The target is DsbC, a putative thiol:disulfide interchange protein from Helicobacter: MRFFSGLFLALGLFFVGCKDDKKIDSNAFSSGKEMQQDAKDAAQNIDKKSYAGLEGVFQDTGDITANGKYLLLVFGKNNCSYCEKLKNDLKKHKDLQEELKKDFSPYYINISYEKTHNFSFSDHQSAKVMTSQLANNIYSIRVTPTLIFGEKDGKTILEIPGYVRPEEFQKILAFITEGSWKKAKDAKERMGLLRKYLN

The starting binder is a 121-residue nanobody (VHH): QVQLVETGGGLVQPGGSLRLSCTASGFTFDNSFWNWVRQAPGKGLEWLSDISDFSDSTFYADSVKGRFTISRDNAKNTLYLQMNSLQPDDTAVYFCAKIVFESFLDVEPYWGQGTQVTVSS

Predicted complex (target, then binder):
């Protein structure tokens, strides 16, 4: 296990296709066709069952913003056993829920659905992005669950592919809020610092 | 128990085409994705393309974008790489790999044996 990070680098999988400090360009995306209001309401709520029981933690995905905090995007899908394990763990850990709400702006994004998301960052610009564009083009999600941690302006701090145990999750949150990752030059170095922190 | 077998390599002239295949056995297709990787003579590994088991989303290295196409047939447990407009610097051993994520710290790569592609006039 401890040497898998070297294998990641040899294959280039860890950072291949990923761009350091990704930021959503509000001018690069446009919305689809206008819909009737009751169809718009159904389209906006299509994914809400994905985080049933966690509505106090995960926010409505129609408007994604950091709210002056660190952004957290949890990508999942239907029929994902590790996604369900992550959510069940979170339901059982009230302290973890409170840590998330304190310093993070969390969203659960189910890639089995397709909807429009409005992204708004600290500069108050917004962009409309479809779920498939977000998962495939912006974050290049290859496995679920995947956790994306971002700064207030949308730049990626960490991409965490795979299931995360509650104790690891707490440590990752602490790592981000303590800020030692800010001295790292790029995403590869930030991940290296995290792996040391978790050891 | 887990096996990946590549086929379809060979000798081809510049500008030519080849289609590589990789057949898997012994996998569950939960939480993994397929990769093509090559190793040119005297060089390190170069990632070329990947595709997940659960969507048709594909990703390519800049060096092959527009010339190579990754695809899969889940019913046959087979990955494909269609290679067009081949040039001498595409000469390499081509590997299929499947990356399995059980958890963030528990990643298992599986490799095929490789198939030789030689582009020469």
């Amino acid at each position: 296990m401890r040497f898998f990070s070297g294998l990641f680098l040899a294959l280039g999988l860890f950072f291949v296709g990923c761009k350091d400090d990704k930021k959503i360009d509000s001018n690069a995306f446009s919305s689809g066709k206008e819909m009737q209001q009751d169809a718009k309401d159904a389209a906006q709520n299509i994914d809400k069952k994905s985080y049933a029981g966690l509505e106090g933690v995960f926010q409505d995905t129609g408007d994604i913003t950091a709210n002056g905090k660190y952004l957290l995007l949890v990508f999942g899908k239907n029929n994902c056993s590790y996604c369900e394990k992550l959510k069940n763990d979170l339901k059982k850990h009230k302290d973890l829920q409170e840590e998330l709400k304190k310093d993070f702006s969390p969203y659960y994004i189910n890639i089995s659905y397709e909807k429009t998301h409005n992204f708004s960052f600290s500069d108050h610009q917004s962009a409309k992005v479809m779920t498939s564009q977000l998962a495939n083009n912006i974050y290049s999600i290859r496995v679920t669950p995947t956790l994306i941690f971002g700064e207030k302006d949308g730049k990626t701090i960490l991409e965490i592919p795979g299931y995360v145990r509650p104790e690891e999750f707490q440590k990752i949150l602490a790592f981000i809020t303590e800020g030692s990752w800010k001295k790292a030059k790029d995403a590869k170095e930030r991940m290296g610092l995290l792996r040391k922190y978790l050891n | 128990q887990v096996q990946l077998v590549e086929t379809g390599g060979g000798l081809v002239q510049p500008g030519g085409s080849l289609r590589l295949s990789c057949t898997a056995s012994g996998f569950t297709f939960d939480n993994s994705f397929w990769n093509w990787v090559r190793q040119a003579p005297g060089k390190g590994l170069e990632w070329l393309s990947d595709i997940s088991d659960f969507s048709d989303s594909t990703f390519y290295a800049d060096s092959v974008k527009g010339r190579f196409t990754i695809s899969r047939d889940n019913a046959k447990n087979t990955l494909y790489l269609q290679m067009n407009s081949l040039q001498p610097d595409d000469t390499a051993v081509y590997f299929c790999a499947k990356i399995v994520f059980e958890s963030f710290l528990d990643v298992e790569p599986y490799w095929g044996q490789g198939t030789q592609v030689t582009v020469s006039s």

The site centres on two stretches of the target, S140 to T144 and I160 to V164, with Y82, a C-terminal helix and the N-terminal segment around them. At the start, binder F33, D50, F54 and F59 gather around target R142, while CDR3 reaches target Y82, P161, Y163, L198 and F8. Numbering is sequential along each chain and follows no antibody scheme.

All structures and binding effects described here are computed, and however plausible, none has been measured. Each step is built on and compared with the reference, the best design up to that point.

## Step 1: N31->W

The thing to know about N31->W is that it is predicted to weaken the interaction with the target. In CDR1, N31 only grazes target Y82, V143 and T144. With tryptophan there, the binder cannot be placed reliably, so crowding by the large ring is only a guess. The starting design remains the reference.

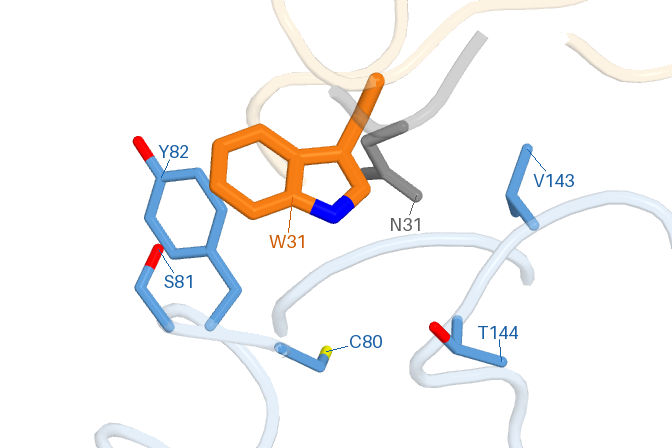
N31->W beside target Y82, V143 and T144, with the old side chain gray, the new one orange and target residues blue. These views use one predicted model apiece and draw its polar contacts as dashes; some don't hold up in repeat predictions, and the text doesn't count them.

## Step 2: P109->V

With P109->V, the binder is predicted to grip the target better. The CDR3 proline has no stable partner, whereas valine rests against target F8 and forms a backbone hydrogen bond with target F3. Binder Y110 also meets target R2, and the backbone of binder W111 pairs with that of target M1. Proline lacks an amide hydrogen, so replacing it may help this stretch pair with the target's N-terminus. V109 is carried forward.

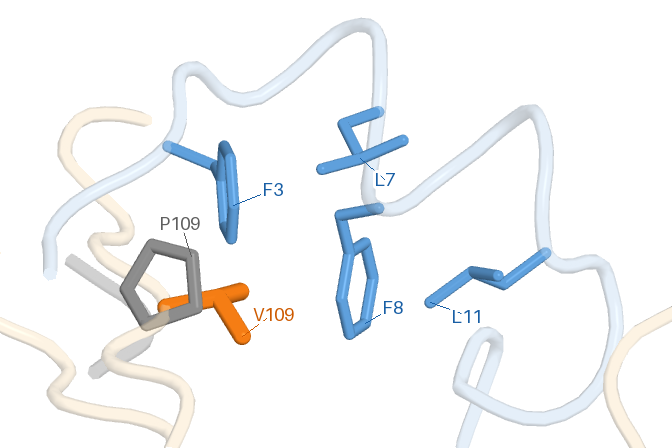
P109->V with target F3, L7, F8 and L11.

## Step 3: E102->V

The binder is altered by E102->V, and its modelled grip loosens. The CDR3 glutamate hydrogen-bonds to target Y82, while valine merely brushes Y82 and Y163. Binder V109 and W111 also come away from target F8 and L11, respectively. The position seems to need a polar group that can reach the tyrosine, and E102 stays.

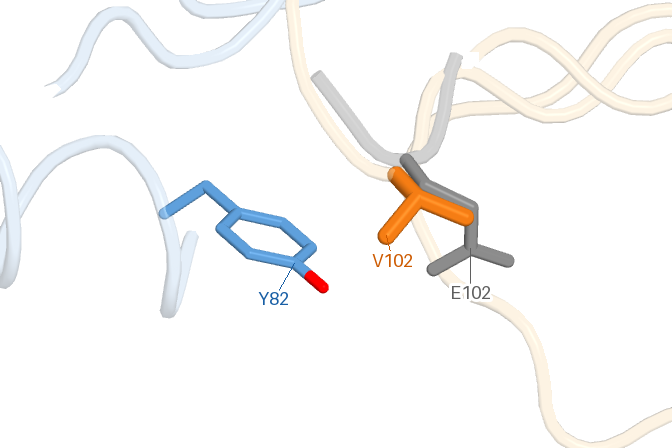
E102->V next to target Y82.

## Step 4: T58->G

The main point about T58->G is that it strengthens the predicted interaction. Neither residue at this CDR2 position has a lasting contact with the target, but nearby binder F54 gains one with target T144. Glycine permits backbone angles that threonine disfavors, so the benefit may come indirectly from how the loop settles. G58 joins the reference.

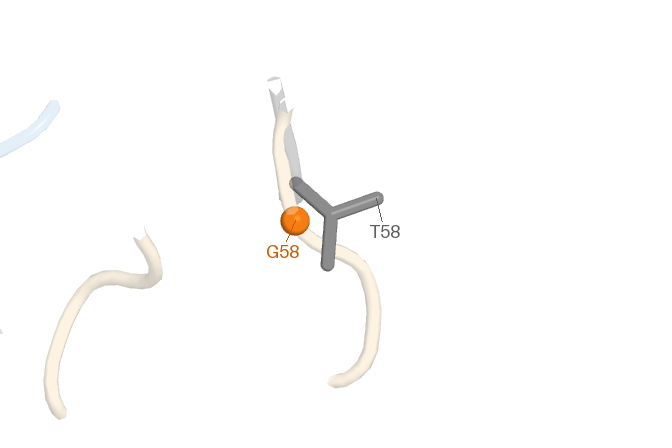
T58->G, with no target residue close enough to be drawn.

## Step 5: I99->L and L105->Y

With I99->L and L105->Y, both in CDR3, the binder is expected to grip far worse. Residue 99 moves from target F8 to F3. Tyrosine at 105 keeps leucine's contact with target L198 and adds a hydrogen bond to target E168. However, the binder shifts, parting its F101 from target G162 and its Y110 from target R2. That displacement may outweigh the new bond, though neither substitution can be blamed alone. Both are dropped.

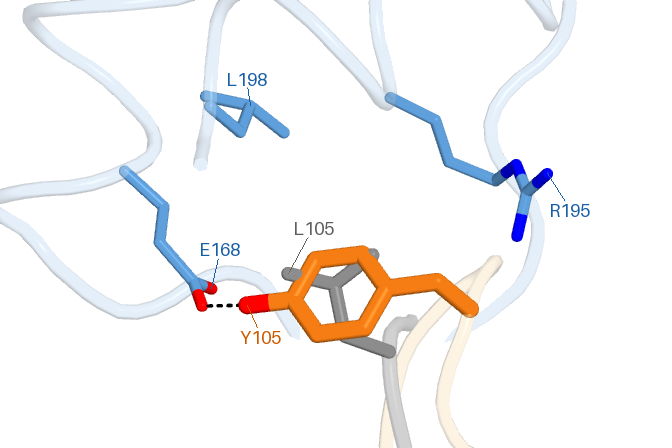
L105->Y with target E168, R195 and L198.

## Step 6: V109->R

The binder is altered by V109->R, which leaves its predicted grip about as it was. Valine lies against target F8, but arginine finds no regular partner. The binder repositions, its I99 and Y110 leave target F8 and R2, and its D30 gains a hydrogen bond to target S81. These changes may offset one another. The reference keeps V109.

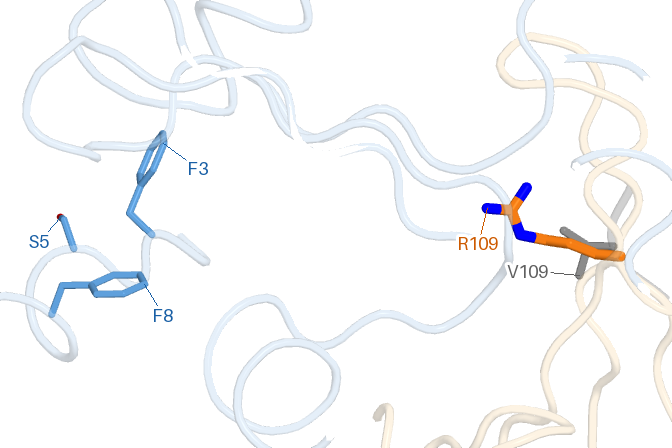
V109->R near target F3, S5 and F8.

## Step 7: F54->R and V107->T

Together, F54->R and V107->T greatly weaken the computed interaction. In CDR2, F54 nests among target K77, I111 and I141 through T144, whereas V107 in CDR3 only skims target S5. The variant has no trustworthy bound arrangement. Swapping a well-packed ring for a positive charge near target K77 and R142 is the likelier cause, but the pair does not isolate it. Neither is kept.

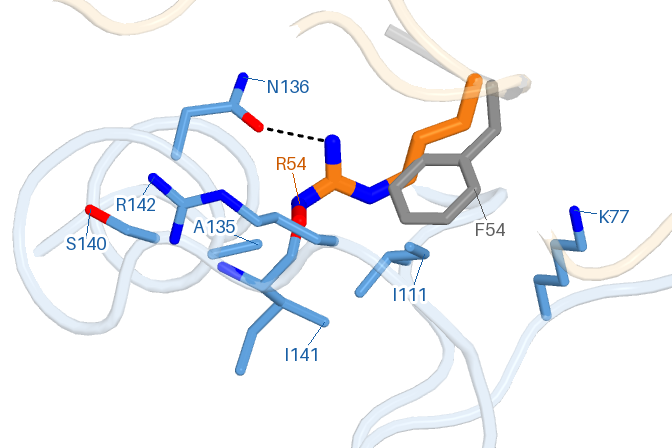
F54->R among target K77, I111, I141 and R142.

## Step 8: L105->K and Y110->F

With L105->K and Y110->F in CDR3, the modelled binder grips the target worse. Lysine trades leucine's nonpolar contact with target L198 for a salt bridge to target E168. Phenylalanine gives up tyrosine's contact with target R2 and hardly reaches target M1. A surface salt bridge competes with water and may not repay the lost packing, although the two effects cannot be separated. The reference is unchanged.

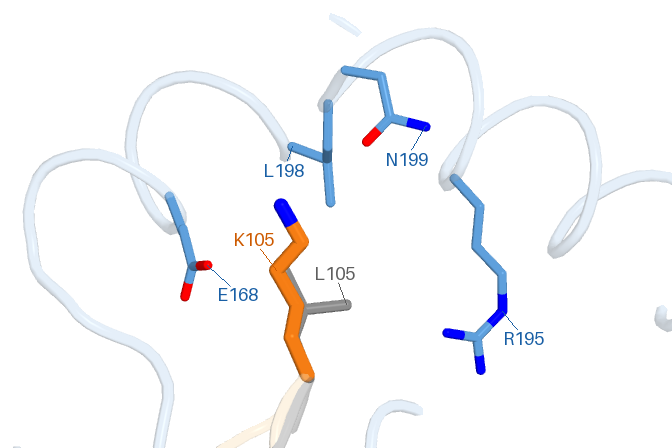
L105->K with target E168, R195, L198 and N199.

## Step 9: F104->Y

The binder is altered by F104->Y, and its predicted grip is loosened sharply. This CDR3 phenylalanine occupies a hydrophobic pocket of target I160, P161, M191, L194 and L198. Tyrosine retains the backbone hydrogen bond to target Y163 but exchanges P161, M191 and L194 for V164 and E168. Binder L105 also loses target L198. The added hydroxyl gains no hydrogen bond with the target and is probably costly to bury. The reference retains F104.

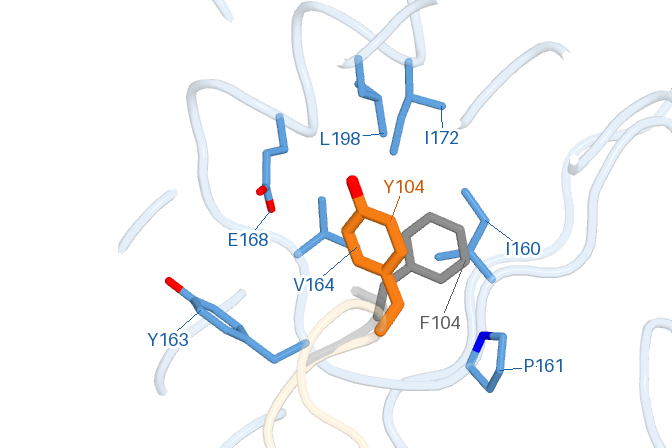
F104->Y among target I160, P161, Y163, V164, E168 and L198.

## Step 10: V107->K

The thing to know about V107->K is that it weakens the modelled interaction. Valine makes only glancing contact with target S5, and lysine makes none that persists. The losses lie elsewhere in CDR3, where I99, F101 and F104 separate from target F8, G162 and P161, respectively. Valine may therefore help shape the loop, and it stays.

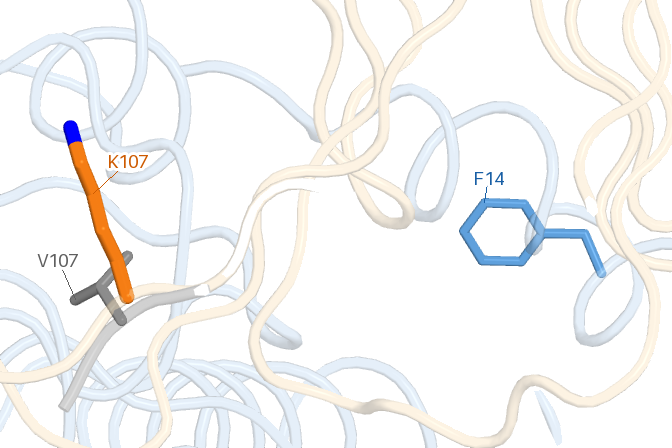
V107->K with target F14.

## Step 11: F101->W

With F101->W, the binder is predicted to hold the target less well. Both rings at this CDR3 position lie against target V143, P161 and G162. With tryptophan, though, the binder moves, losing the hydrogen bond from its E102 to target Y82 and the contact from its Y110 to target R2. The larger ring apparently fits only at the expense of other contacts. F101 is retained.

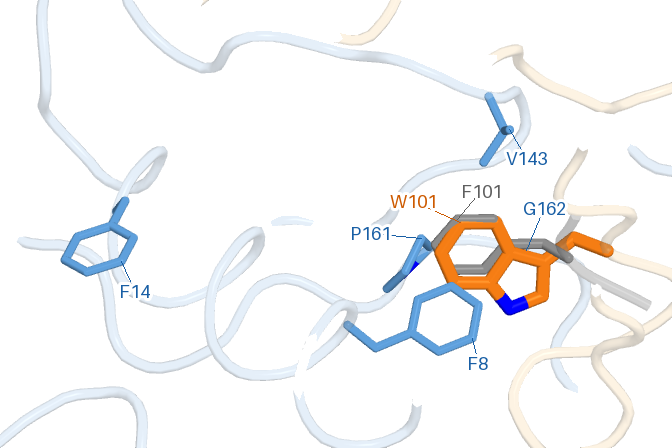
F101->W against target V143, P161 and G162.

## Step 12: F104->M and V107->Y

The binder is altered by F104->M and V107->Y. Its computed grip is thereby loosened. Methionine keeps target I160, L198 and the Y163 backbone bond, but touches V164 and I172 in place of P161, M191 and L194. Tyrosine at 107 adds hydrogen bonds to target S5 and packing against S5 and F8.

Binder D30 and L105 also gain contacts, yet binder F101, E102 and S103 lose theirs with target G162, Y82 and Y163. Gains at the edge seem not to compensate for losses at the centre, whichever substitution causes them. Both are set aside.

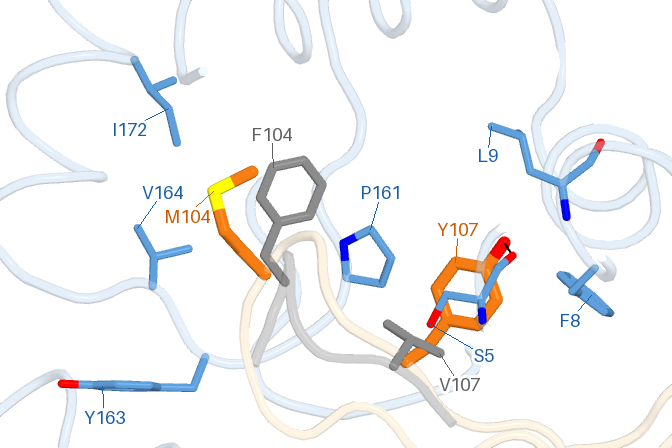
F104->M and V107->Y with target S5, F8, Y163, V164 and I172.

## Step 13: F104->I

What matters about F104->I is that it is expected to weaken the interaction. Isoleucine still touches target I160 and L198 but loses the rest of phenylalanine's pocket and the backbone bond to target Y163. The binder slides, picking up target C80 and R195 while its I99, F101 and E102 let go of target F8, G162 and Y82. Hydrophobicity alone appears insufficient, perhaps because a short, branched side chain cannot fill the pocket. Isoleucine is not adopted.

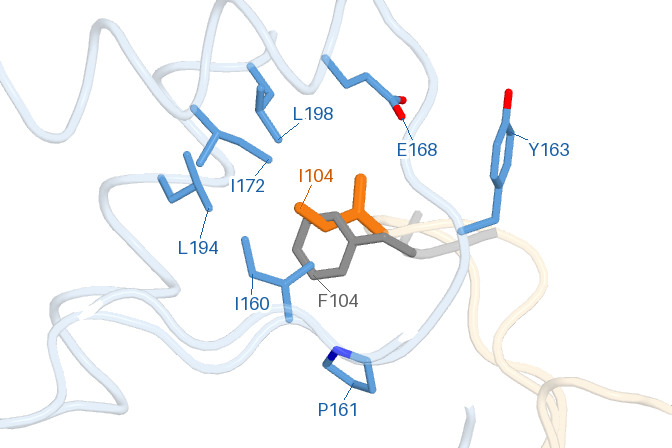
F104->I among target I160, P161, Y163, L194 and L198.

## Step 14: S32->D and F104->W

With S32->D and F104->W, the binder is predicted to grip the target better. In CDR1, aspartate sits at the fringe of target R142 and V143, as serine does, and its charge may suit the arginine. Tryptophan keeps target I160, L194, L198 and the Y163 backbone bond, exchanges P161 and M191 for G162, V164 and I172, and hydrogen-bonds to E168. Binder D30 gains a bond to target S81, while binder L105 and Y110 lose target L198 and R2.

Unlike tyrosine at 104, tryptophan seems both to fill the pocket and to satisfy its polar group. Still, the gain belongs to the pair, and both enter the reference.

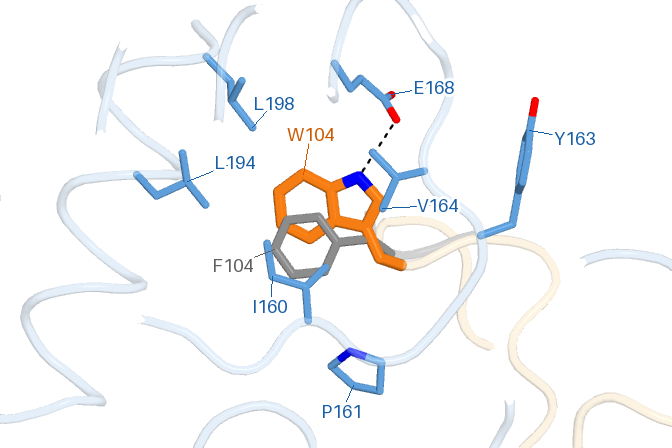
F104->W among target I160, Y163, V164, E168, L194 and L198.

## Step 15: D50->E

The binder is altered by D50->E, and its expected grip becomes far looser. The CDR2 aspartate lies against target R142 and forms a salt bridge with it. Glutamate has the same charge, yet yields no dependable model of the complex. Its extra methylene may spoil the spacing around the closely surrounded arginine. D50 stays.

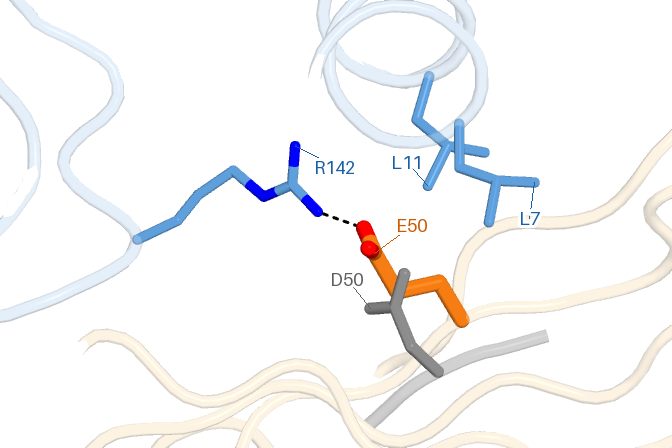
D50->E with target R142, L7 and L11.

## Step 16: F33->L and F59->L

The thing to know about F33->L in CDR1 and F59->L in CDR2 is that together they greatly weaken the predicted interaction. The leucines keep the same target partners, R142 for both and S140 for residue 59. Elsewhere, binder D50 loses its packing against R142, binder S55 its hydrogen bond to target N136, and binder F101 its contact with target G162. Aromatic faces can offer arginine cation–π interactions that leucine cannot, which may explain the drop, though each ring's share is unknown. Both phenylalanines remain.

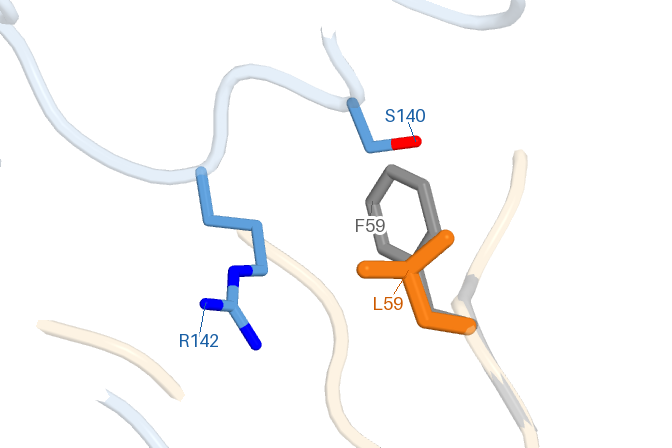
F59->L beside target S140 and R142, with the old binder laid onto the new pose.

## Step 17: S55->D

With S55->D, the modelled binder grips the target far worse. Both residues at this CDR2 position hydrogen-bond to target N136. Binder S57 gains a bond to N136 too, while binder S52 loses contact with target R142. These changes do not explain so large a drop, although repulsion from nearby binder D53 and D56 is possible. S55 is kept.

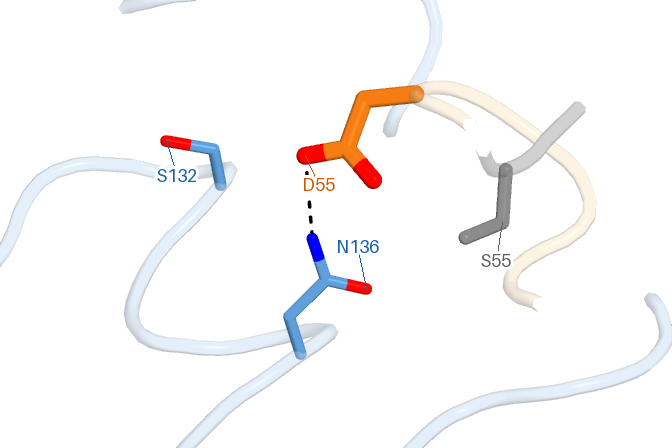
S55->D near target S132 and N136.

## Step 18: N35->M

The binder is altered by N35->M, and its predicted grip stays about the same. Neither side chain at this CDR1 position engages the target consistently, which may account for the tolerance. A new hydrogen bond from the backbone of binder D30 to target K77 brings no clear benefit. The reference keeps N35.

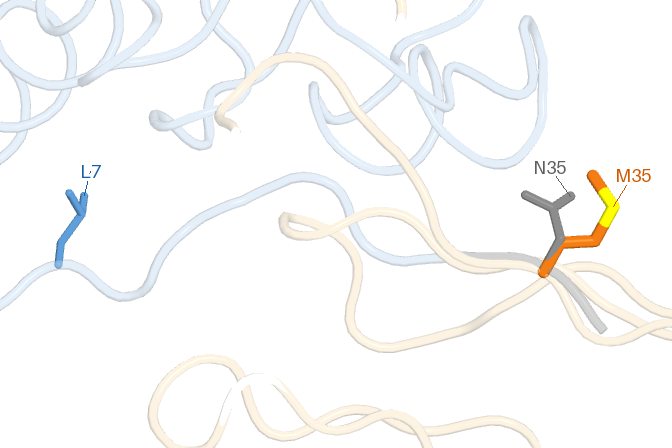
N35->M with target L7.

## The best design and what the target favors

The highest-ranked design is the one from step 14: QVQLVETGGGLVQPGGSLRLSCTASGFTFDNDFWNWVRQAPGKGLEWLSDISDFSDSGFYADSVKGRFTISRDNAKNTLYLQMNSLQPDDTAVYFCAKIVFESWLDVEVYWGQGTQVTVSS

It carries S32->D, T58->G, F104->W and P109->V. It is predicted to bind far better than the starting design, and its interface is modelled with confidence.

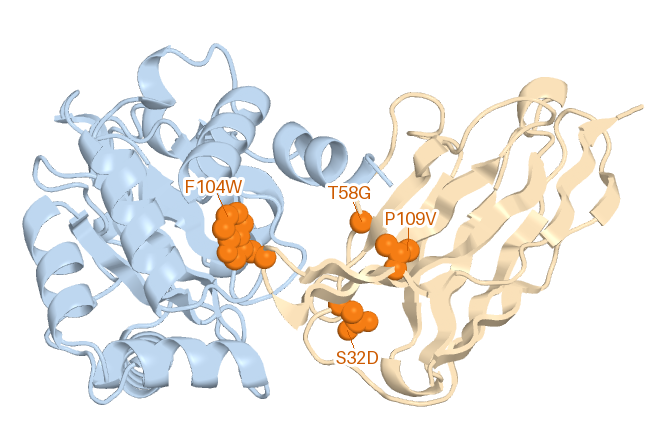
The whole final complex, with the target pale blue, the binder pale orange and the side chains that differ from the start as orange spheres.

The predictions favor a binder with two anchors. One surrounds target R142, with a short acidic side chain at binder position 50 and, judging from paired substitutions, aromatic rings at 33, 54 and 59. Beside it, binder D53 forms a salt bridge with target K77, and neutral binder S55 bonds to target N136. The other anchor is a large aromatic at binder 104 that fills the pocket by target I160, L194 and L198 while its backbone pairs with Y163. Phenylalanine serves there, and the best design has tryptophan, reaching target E168, together with binder D32.

In support, the models prefer a binder with phenylalanine at 101, glutamate at 102 for target Y82, glycine at 58, valine at 107, and valine or arginine in place of proline at 109. They disfavor tryptophan at 31 or 101, a longer acid at 50, aspartate at 55, tyrosine or isoleucine at 104, and lysine at 107. New polar contacts from binder 105 or 107 bring no net predicted gain when existing packing is lost alongside them.